The target was an HTH marR-type domain-containing protein from Paenarthrobacter: MGTMPRLVPPNSGWSDSLEIAIQCFGSGPKNMVIAFLQRNPNSFRSEIAEGTGLKAATLQNQIDHLLEWGVIESDIPTDKRGRGRASRYSADSERISLLLDALREYLLGADQLDK

The starting design was a 94-residue minibinder: HLVEVSDEEVDEAYREMEELAALGERASPEAEREARAIIRAYERFAERHPEERQVFRRLAENSKGPMDFLARLVKHLKYERRALRLFVQFVASQ

Folding the sequences together gives this model.
């Protein structure tokens, strides 16, 4: 597929945030979903598919991972999804910012995230 | 040399923080004191864990008070199991 695989096995020192950030922000499809939802909060899956051009199976996989990591949220609790009501999704900007901070700190060095 | 904690102890600690955070603006002064104590413990924990130091800074920038900070911290720890376990171990070791 066109998504980036994990580039390096995580060392024992990587935080959960860094592992998630690398997998999330290293994926074209995941970035496309995030960017769409930033511009179009509370969108249905069909709207995301139309806006991003992602095929249904690929899109569902992206949504599942992004939900697992808390990068996006559904307006319907996990145990009630698929019960005849369509979920609407939105991006969590604070969570995304925390993950970007982790990636920035790692790539630039721990003391460069200040200011 | 951290005190080992079980998954059940981690889950219980998380639920206690979650319940406290859920009080929000309805929190009594006693609940707010407890929230501040948790936040101070997290600050000390973050001093020893560089990745959490940035989390602490961002939560502090975004929060409007101790109950709001705790709610944001609880949300962070929901998705960060390693961080949660390490924090619970840190608190147990104090």
């Amino acid at each position: 597929m066109g998504t980036m695989p994990r580039l390096v096995p995580p060392n024992s020192g990587w935080s959960d945030s860094l592992e998630i950030a690398i997998q999330c922000f290293g994926s074209g499809p995941k970035n496309m979903v995030i960017a769409f939802l930033q511009r179009n909060p509370n969108s249905f899956r069909s709207e995301i598919a139309e806006g991003t051009g992602l095929k249904a199976a690929t899109l569902q996989n992206q949504i599942d991972h992004l939900l697992e990591w808390g990068v996006i949220e559904s307006d319907i609790p996990t145990d009630k999804r698929g019960r005849g009501r369509a979920s609407r999704y939105s991006a969590d900007s604070e969570r995304i910012s925390l993950l970007l901070d982790a990636l920035r700190e790692y790539l630039l060095g721990a003391d460069q995230l200040d200011k | 040399h951290l005190v080992e904690v079980s998954d059940e102890e981690v889950d219980e600690a998380y639920r206690e923080m979650e319940e406290l955070a859920a009080l929000g603006e309805r929190a009594s002064p006693e609940a707010e004191r407890e929230a501040r104590a948790i936040i101070r413990a997290y600050e000390r924990f973050a001093e020893r864990h560089p990745e959490e130091r940035q989390v602490f800074r961002r939560l502090a920038e975004n929060s409007k008070g101790p109950m709001d900070f705790l709610a944001r911290l609880v949300k962070h720890l929901k998705y960060e199991r390693r961080a949660l376990r390490l924090f619970v171990q840190f608190v147990a070791s104090q």

The site on the target combined an acidic, polar patch around D16, S17 and E19, the stretch from E68 to G70, and a helical face where L98 lay among the charged E94, R95, D101 and E105. The binder met it with helices 3 and 4 and the turn into helix 5. Below, residues belong to the binder unless assigned to the target, and the parent sequence is the best design up to that point. All structures and changes in binding were computed, and none was measured.

Trial 1 made R72Y+R82K, and predicted binding was weaker. In the starting design, R72 on helix 4 formed a salt bridge with target E94, and R82 on helix 5 paired with target D16 and E19. Tyrosine removed one charge, and lysine kept the other with fewer hydrogen-bond donors. The variant could not be placed reliably, so its contacts were unknown.

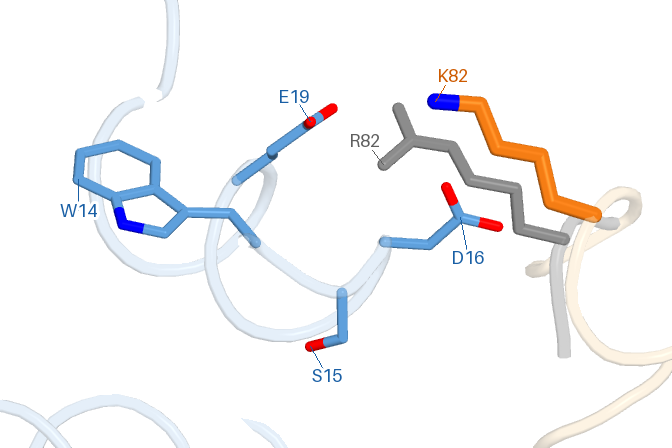
R82K beside target W14, S15, D16 and E19, with the old side chain gray, the new one orange and the target's residues blue. These views use one predicted model apiece and draw its polar contacts as dashes; the text goes by what most predictions agree on, which may be fewer bonds.

In trial 2, R57E+L59V+R82Y was computed to weaken binding. R57 and L59 on helix 3 had only grazed the target, while tyrosine at 82 could not reproduce arginine's salt bridges. The binding position was again uncertain, leaving the cause unresolved.

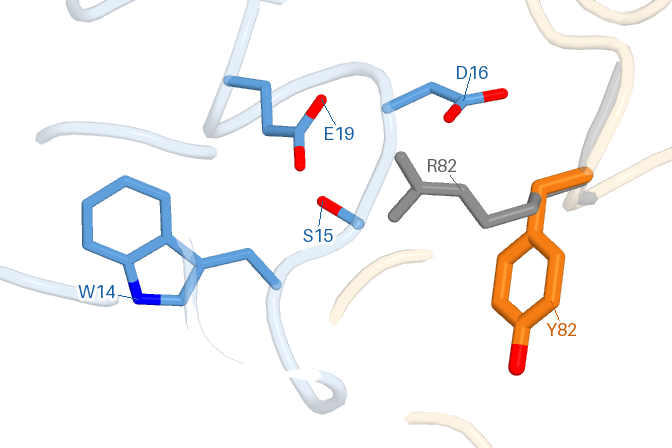
R82Y laid onto the earlier design's pose, near target W14, D16 and E19.

Trial 3, Y79H+E80D, gave what the model judged a probably worse binder. Y79 on helix 4 had rested against target E68, W69, G70 and R95. E80, in the following loop, had hydrogen-bonded to target S17 and paired with target R95. Both replacements were smaller and may have fallen short of these partners, though no dependable pose emerged to show it.

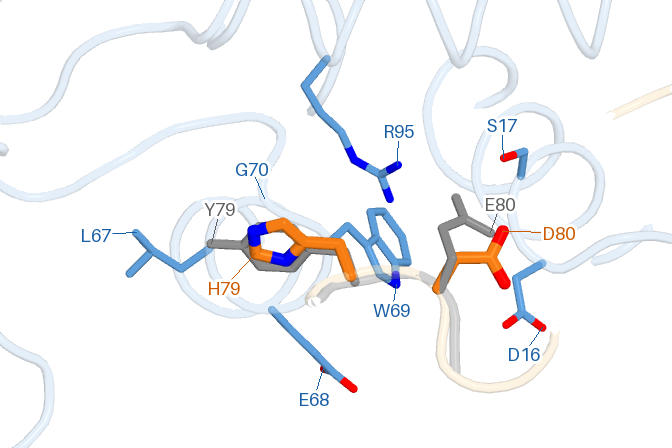
Y79H+E80D laid onto the earlier design's pose, near target S17, W69 and R95.

The R58F+E80K+A83N variant of trial 4 was expected to bind less tightly than the parent sequence. Phenylalanine gave up R58's salt bridge with target D101, and lysine put a positive charge where E80 had faced target R95. A83 had scarcely reached target D16. Either charge change could have hurt, but the modelled complex was too uncertain to tell.

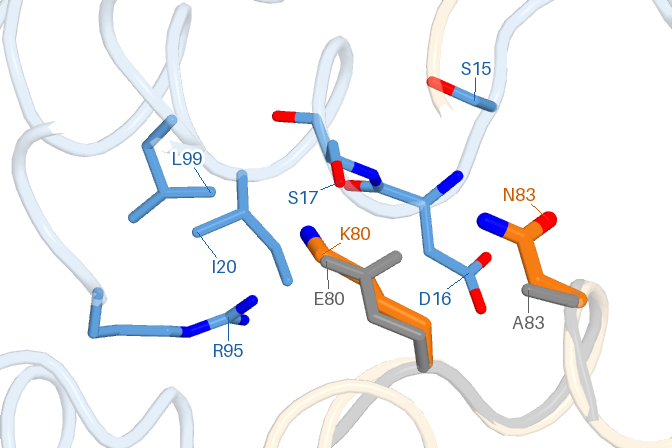
E80K+A83N laid onto the earlier design's pose, near target D16, S17 and R95.

In trial 5, E80S+R81K+R82A had about no effect on predicted binding. S80 only brushed the target, and A82 lost the salt bridges with target D16 and E19, yet the backbone at 81 and 82 still hydrogen-bonded to target D16. The main chain may therefore have done much of the work here, and removing E80's charge from beside target D16 may have offset some losses. The starting design remained the parent sequence.

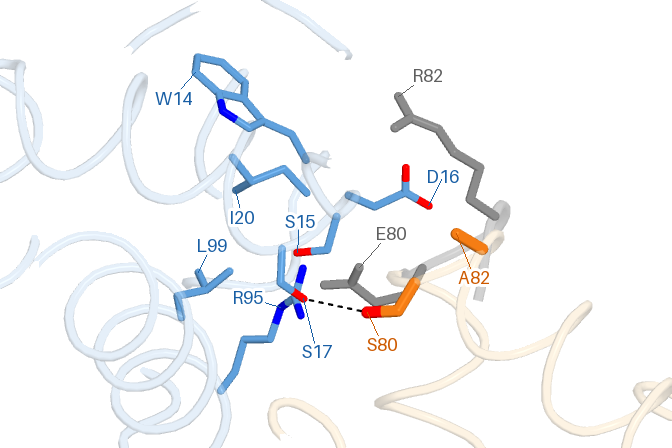
E80S+R82A beside target D16, S17 and R95.

Against the parent sequence, E51K+Q54P+R58H in trial 6 won on predicted binding by a wide margin. All three lay on helix 3. K51 moved from target S15 to a hydrogen bond with the backbone of target G13, and P54 lay against target E105 where glutamine had met target D101. H58 kept contact with target S97 and L98 and traded the salt bridge with target D101 for a hydrogen bond. R57 gained a salt bridge with target E105, although N62 lost its bond to target E94. The more compact residues at 54 and 58 may have let the helix seat better. All three mutations were carried forward.

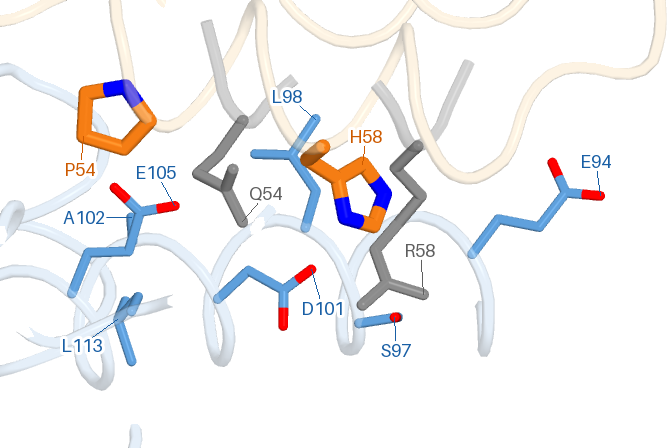
Q54P+R58H beside target S97, L98, D101 and E105.

Trial 7 made E61D+E80R+R82D, and modelled binding was far weaker. Position 61 hardly touched the target. R80 paired with target D16 but lost the bridge to target R95, while D82 replaced attraction to target D16 with a like charge. K51 also lost its bond to target G13. Since alanine had been tolerated at 82, repulsion seemed a likelier problem than the missing arginine alone.

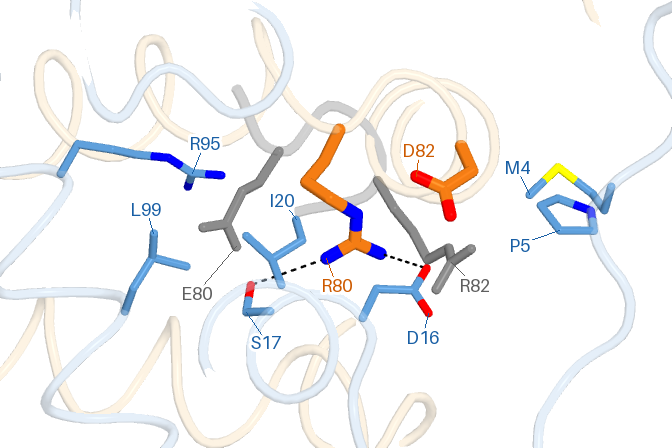
E80R+R82D beside target D16, S17 and R95.

In trial 8, E25P+E34R+R72I was predicted to strengthen binding. Positions 25, in a loop, and 34, on helix 2, made no lasting target contact. I72 lay against target E94, as R72 had in a parent sequence that already lacked its salt bridge, and R57 settled against target E105. A compact hydrophobic side chain may have suited position 72, but the distant mutations could also have contributed. This variant became the parent sequence.

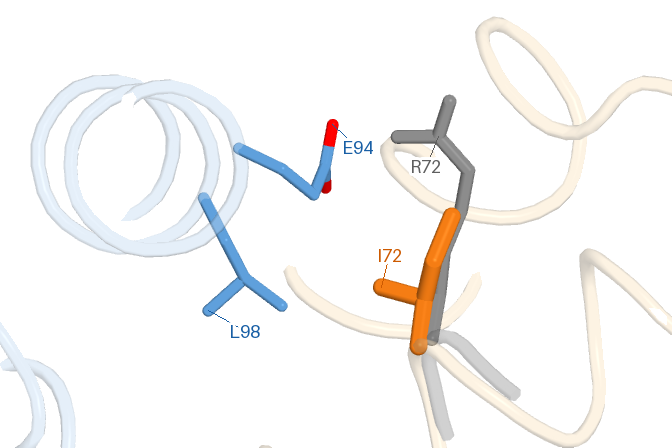
R72I beside target E94 and L98.

Trial 9, P54I+H58R+I72R, was probably a much worse binder, according to the prediction. I54 touched target D101 as well as E105, and the restored arginines formed salt bridges with target D101 and E94. However, the binder shifted, H58's hydrogen bonds to those same acids were gone, and K51 let go of target G13. The added salt bridges apparently did not make up for the altered fit.

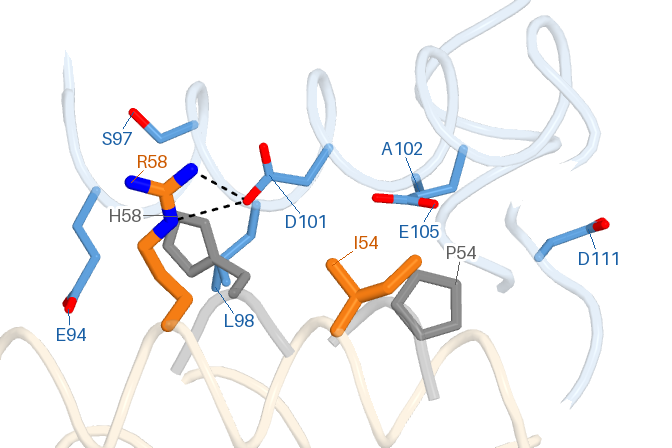
P54I+H58R beside target E94, L98, D101 and E105.

The V55N+I72Y+R82E variant of trial 10 was expected to bind far less tightly than the parent sequence. N55 on helix 3 gained a hydrogen bond to target S17 but set a polar amide against target L98. Y72 still met target E94. E82 lost its hold on target D16 and E19, plausibly through repulsion, and K51's bond to target G13 disappeared again.

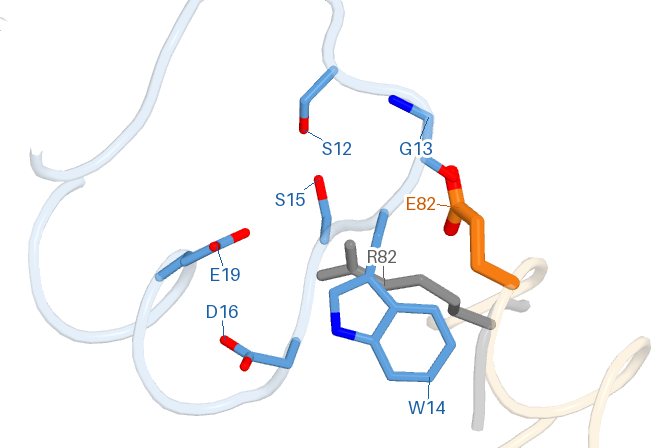
R82E beside target S15, D16 and E19.

In trial 11, K51L+I72A+R82Q greatly weakened predicted binding. L51 nestled against target W14, S15 and L18, but had no side-chain donor for target G13. A72 no longer reached target E94, and H58 lost its bond to that residue. Q82 kept the backbone bond to target D16 without the salt bridges. The new hydrophobic contacts seemed poor compensation for these losses.

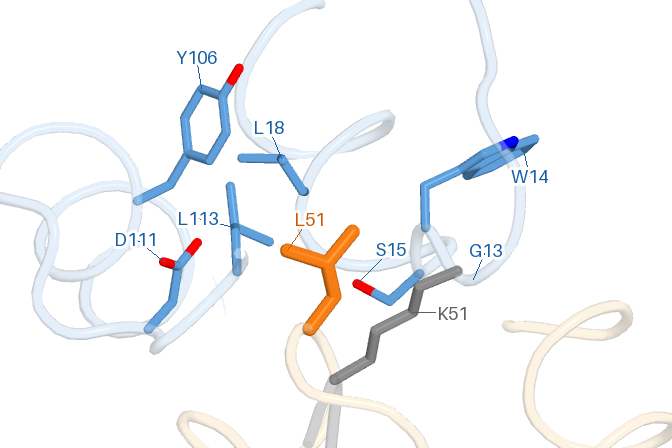
K51L beside target G13, W14, S15 and L18.

Against the parent sequence, K51S+R57L+I72K in trial 12 lost heavily on computed binding. S51 touched target S15 but missed target G13. L57 exchanged the salt bridge with target E105 for contact with target L113, and K72 lay against target E94 without forming an ion pair. Salt bridges from K75 and R82 also vanished, suggesting a disturbance well beyond helix 3.

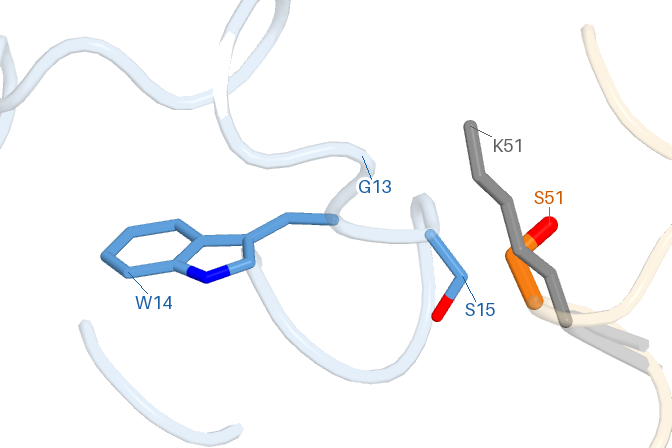
K51S beside target G13, W14 and S15.

Trial 13 made P29E+V74A+A83T, and predicted binding was stronger. Positions 29 on helix 2 and 74 on helix 4 stayed out of contact. Where A83 had only skimmed target D16, T83 hydrogen-bonded to it through both backbone and side chain, as suits a hydroxyl near a carboxylate. H76 also came against target L98. Threonine offered the most direct explanation, though it was not tested alone. All three mutations joined the parent sequence.

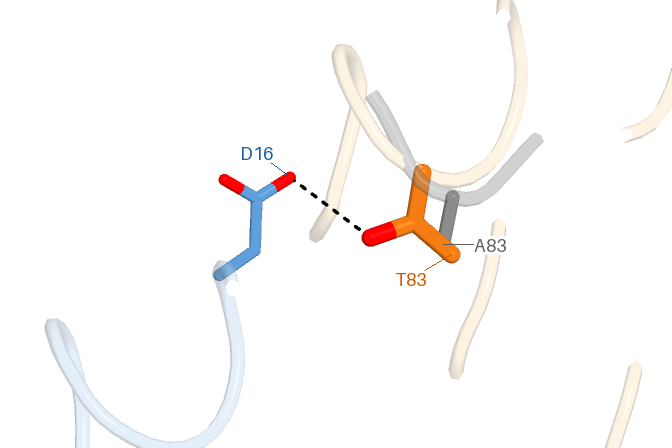
A83T beside target D16.

In trial 14, V55F+F56Y+S63A was computed to weaken binding sharply. F55 met target L98 as valine had, and neither position 56 nor the loop position 63 held a target contact. Yet H58 lost its hydrogen bond to target D101 and its contact with target S97, and I72 left target E94. The damage may have been indirect, through the arrangement of the binder's helices.

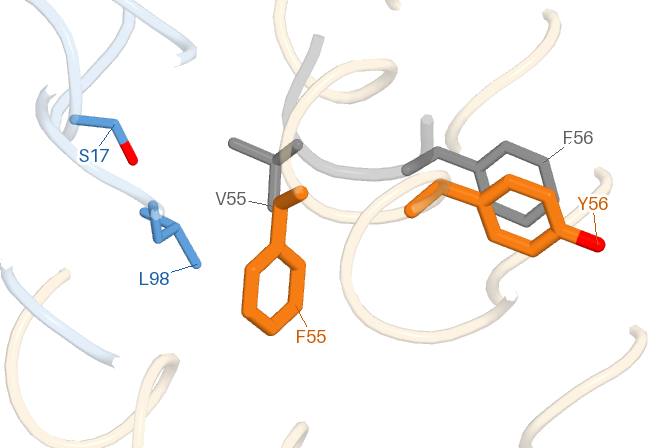
V55F+F56Y beside target S17 and L98.

Trial 15, Y14L+F56Y+I72R, was likewise modelled as a probably much worse binder. Position 14 on helix 1 and position 56 stayed off the target. R72 regained its salt bridge with target E94, but K51's bond to target G13 was lost. Both F56Y and I72R had appeared in earlier losing variants, so neither could be singled out.

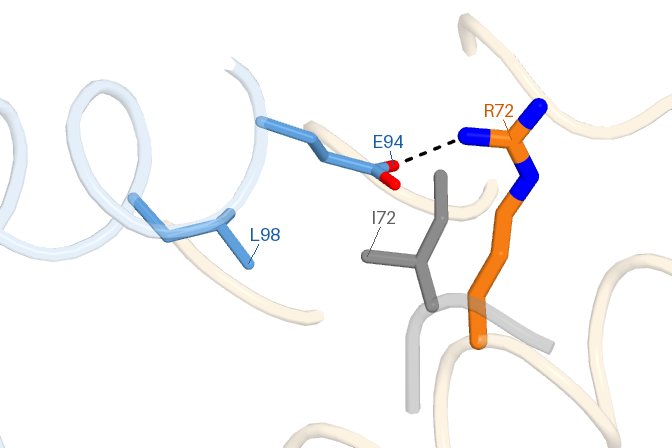
I72R beside target E94 and L98.

The Y42F+V55F variant of trial 16 was expected to bind more tightly than the parent sequence. F42 on helix 2 made no target contact, and F55 offered target L98 a larger hydrophobic surface than valine. H58 and K75 closed in on target E94 and H76 hydrogen-bonded to it, although K75 lost a salt bridge with target E73. Both mutations were kept. The contrast with trial 14 suggested that F56Y or S63A had caused that loss, or that F55 needed F42.

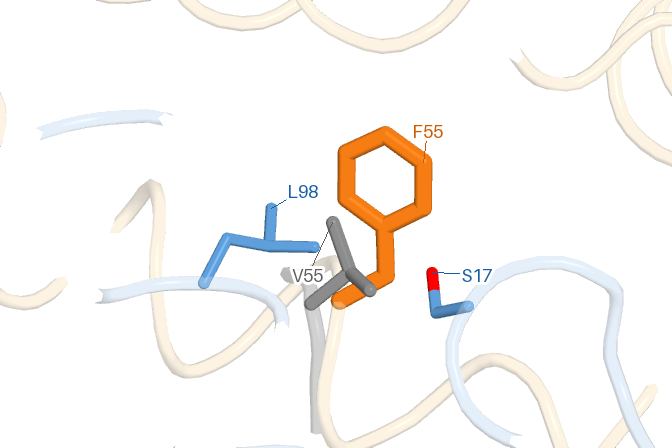
V55F beside target S17 and L98.

In trial 17, L59N+K75E+Y79F severely weakened predicted binding. L59 had lightly touched target L98, K75 had paired with target D92 beside target E94, and Y79 had covered target W69, G70 and R95. Glutamate at 75 would be expected to repel both acids, and phenylalanine lacked tyrosine's hydroxyl, but no trustworthy pose was available to check either idea.

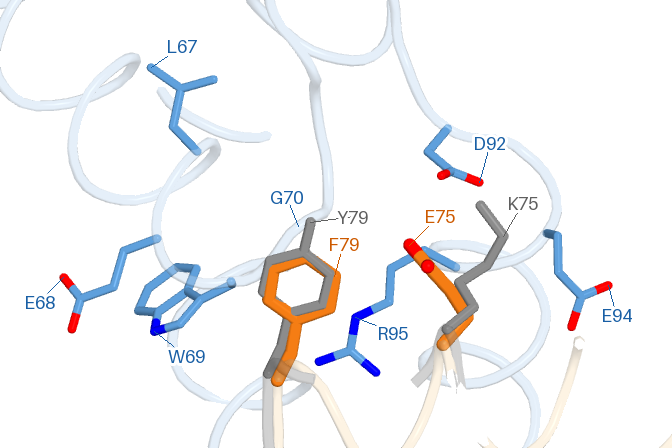
K75E+Y79F laid onto the earlier design's pose, near target W69, D92, E94 and R95.

Against the parent sequence, K51L+H58R+R81K in trial 18 lost badly on modelled binding. L51 traded the bond to target G13 for contact with target W14 and Y106, while K81 kept its backbone bond to target D16. R58 paired with target D101 but abandoned target E94, as did I72, K75 and H76. Histidine's ability to link both acids may have helped hold this cluster together.

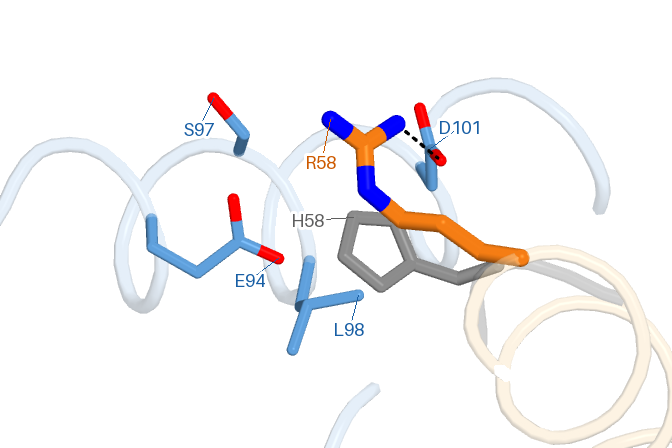
H58R beside target E94, S97, L98 and D101.

Trial 19 made E52K+Y79M+E80D, and predicted binding was far weaker. E52 on helix 3 had merely grazed target S15. Methionine removed the ring resting against target W69, and aspartate shortened the side chain that reached target S17 and R95. As in trial 3, which also changed 79 and 80, the binder could not be positioned with confidence.

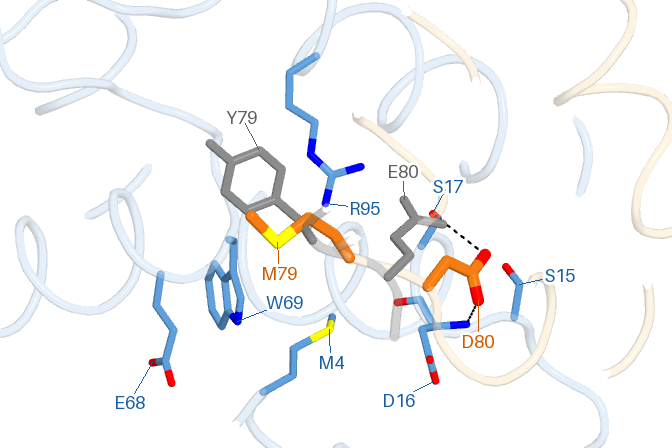
Y79M+E80D laid onto the earlier design's pose, near target S17, W69 and R95.

The best design came from trial 16 and carried E25P+P29E+E34R+Y42F+E51K+Q54P+V55F+R58H+R72I+V74A+A83T. It had a confidently modelled interface and was predicted to bind far better than the starting design.

Its sequence was: HLVEVSDEEVDEAYREMEELAALGPRASEEAERRARAIIRAFERFAERHPKERPFFRHLAENSKGPMDFLAILAKHLKYERRTLRLFVQFVASQ

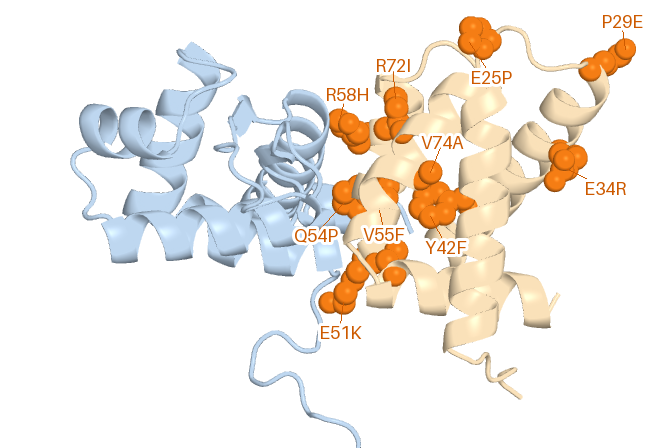
The final complex, with the target pale blue, the binder pale orange and side chains that differ from the start as orange spheres.

Because mutations always came in groups, preferences at single positions remained inferences. On helix 3, the predictions favored lysine at 51 to reach the backbone of target G13, compact proline at 54, and hydrophobic phenylalanine at 55 against target L98. They also favored arginine at 57 for target E105 and D114, and histidine at 58 between target E94 and D101. On helix 4, they favored isoleucine at 72 and histidine at 76 around target E94, lysine at 75 for target D92, and tyrosine at 79 against target W69, G70 and R95.

At the turn into helix 5, the favored design presented the backbone of positions 81 to 83 to target D16, with threonine at 83. E80 and R82 added salt bridges, though serine and alanine there were tolerated together in the starting design. The predictions argued against acids at 75 or 82, positive charges or aspartate at 80, tyrosine at 56, and replacing K51 or Y79. They also disfavored returning arginine to 58 or 72: even on this acidic surface, an extra salt bridge did not rescue a variant that lost hydrogen bonds elsewhere.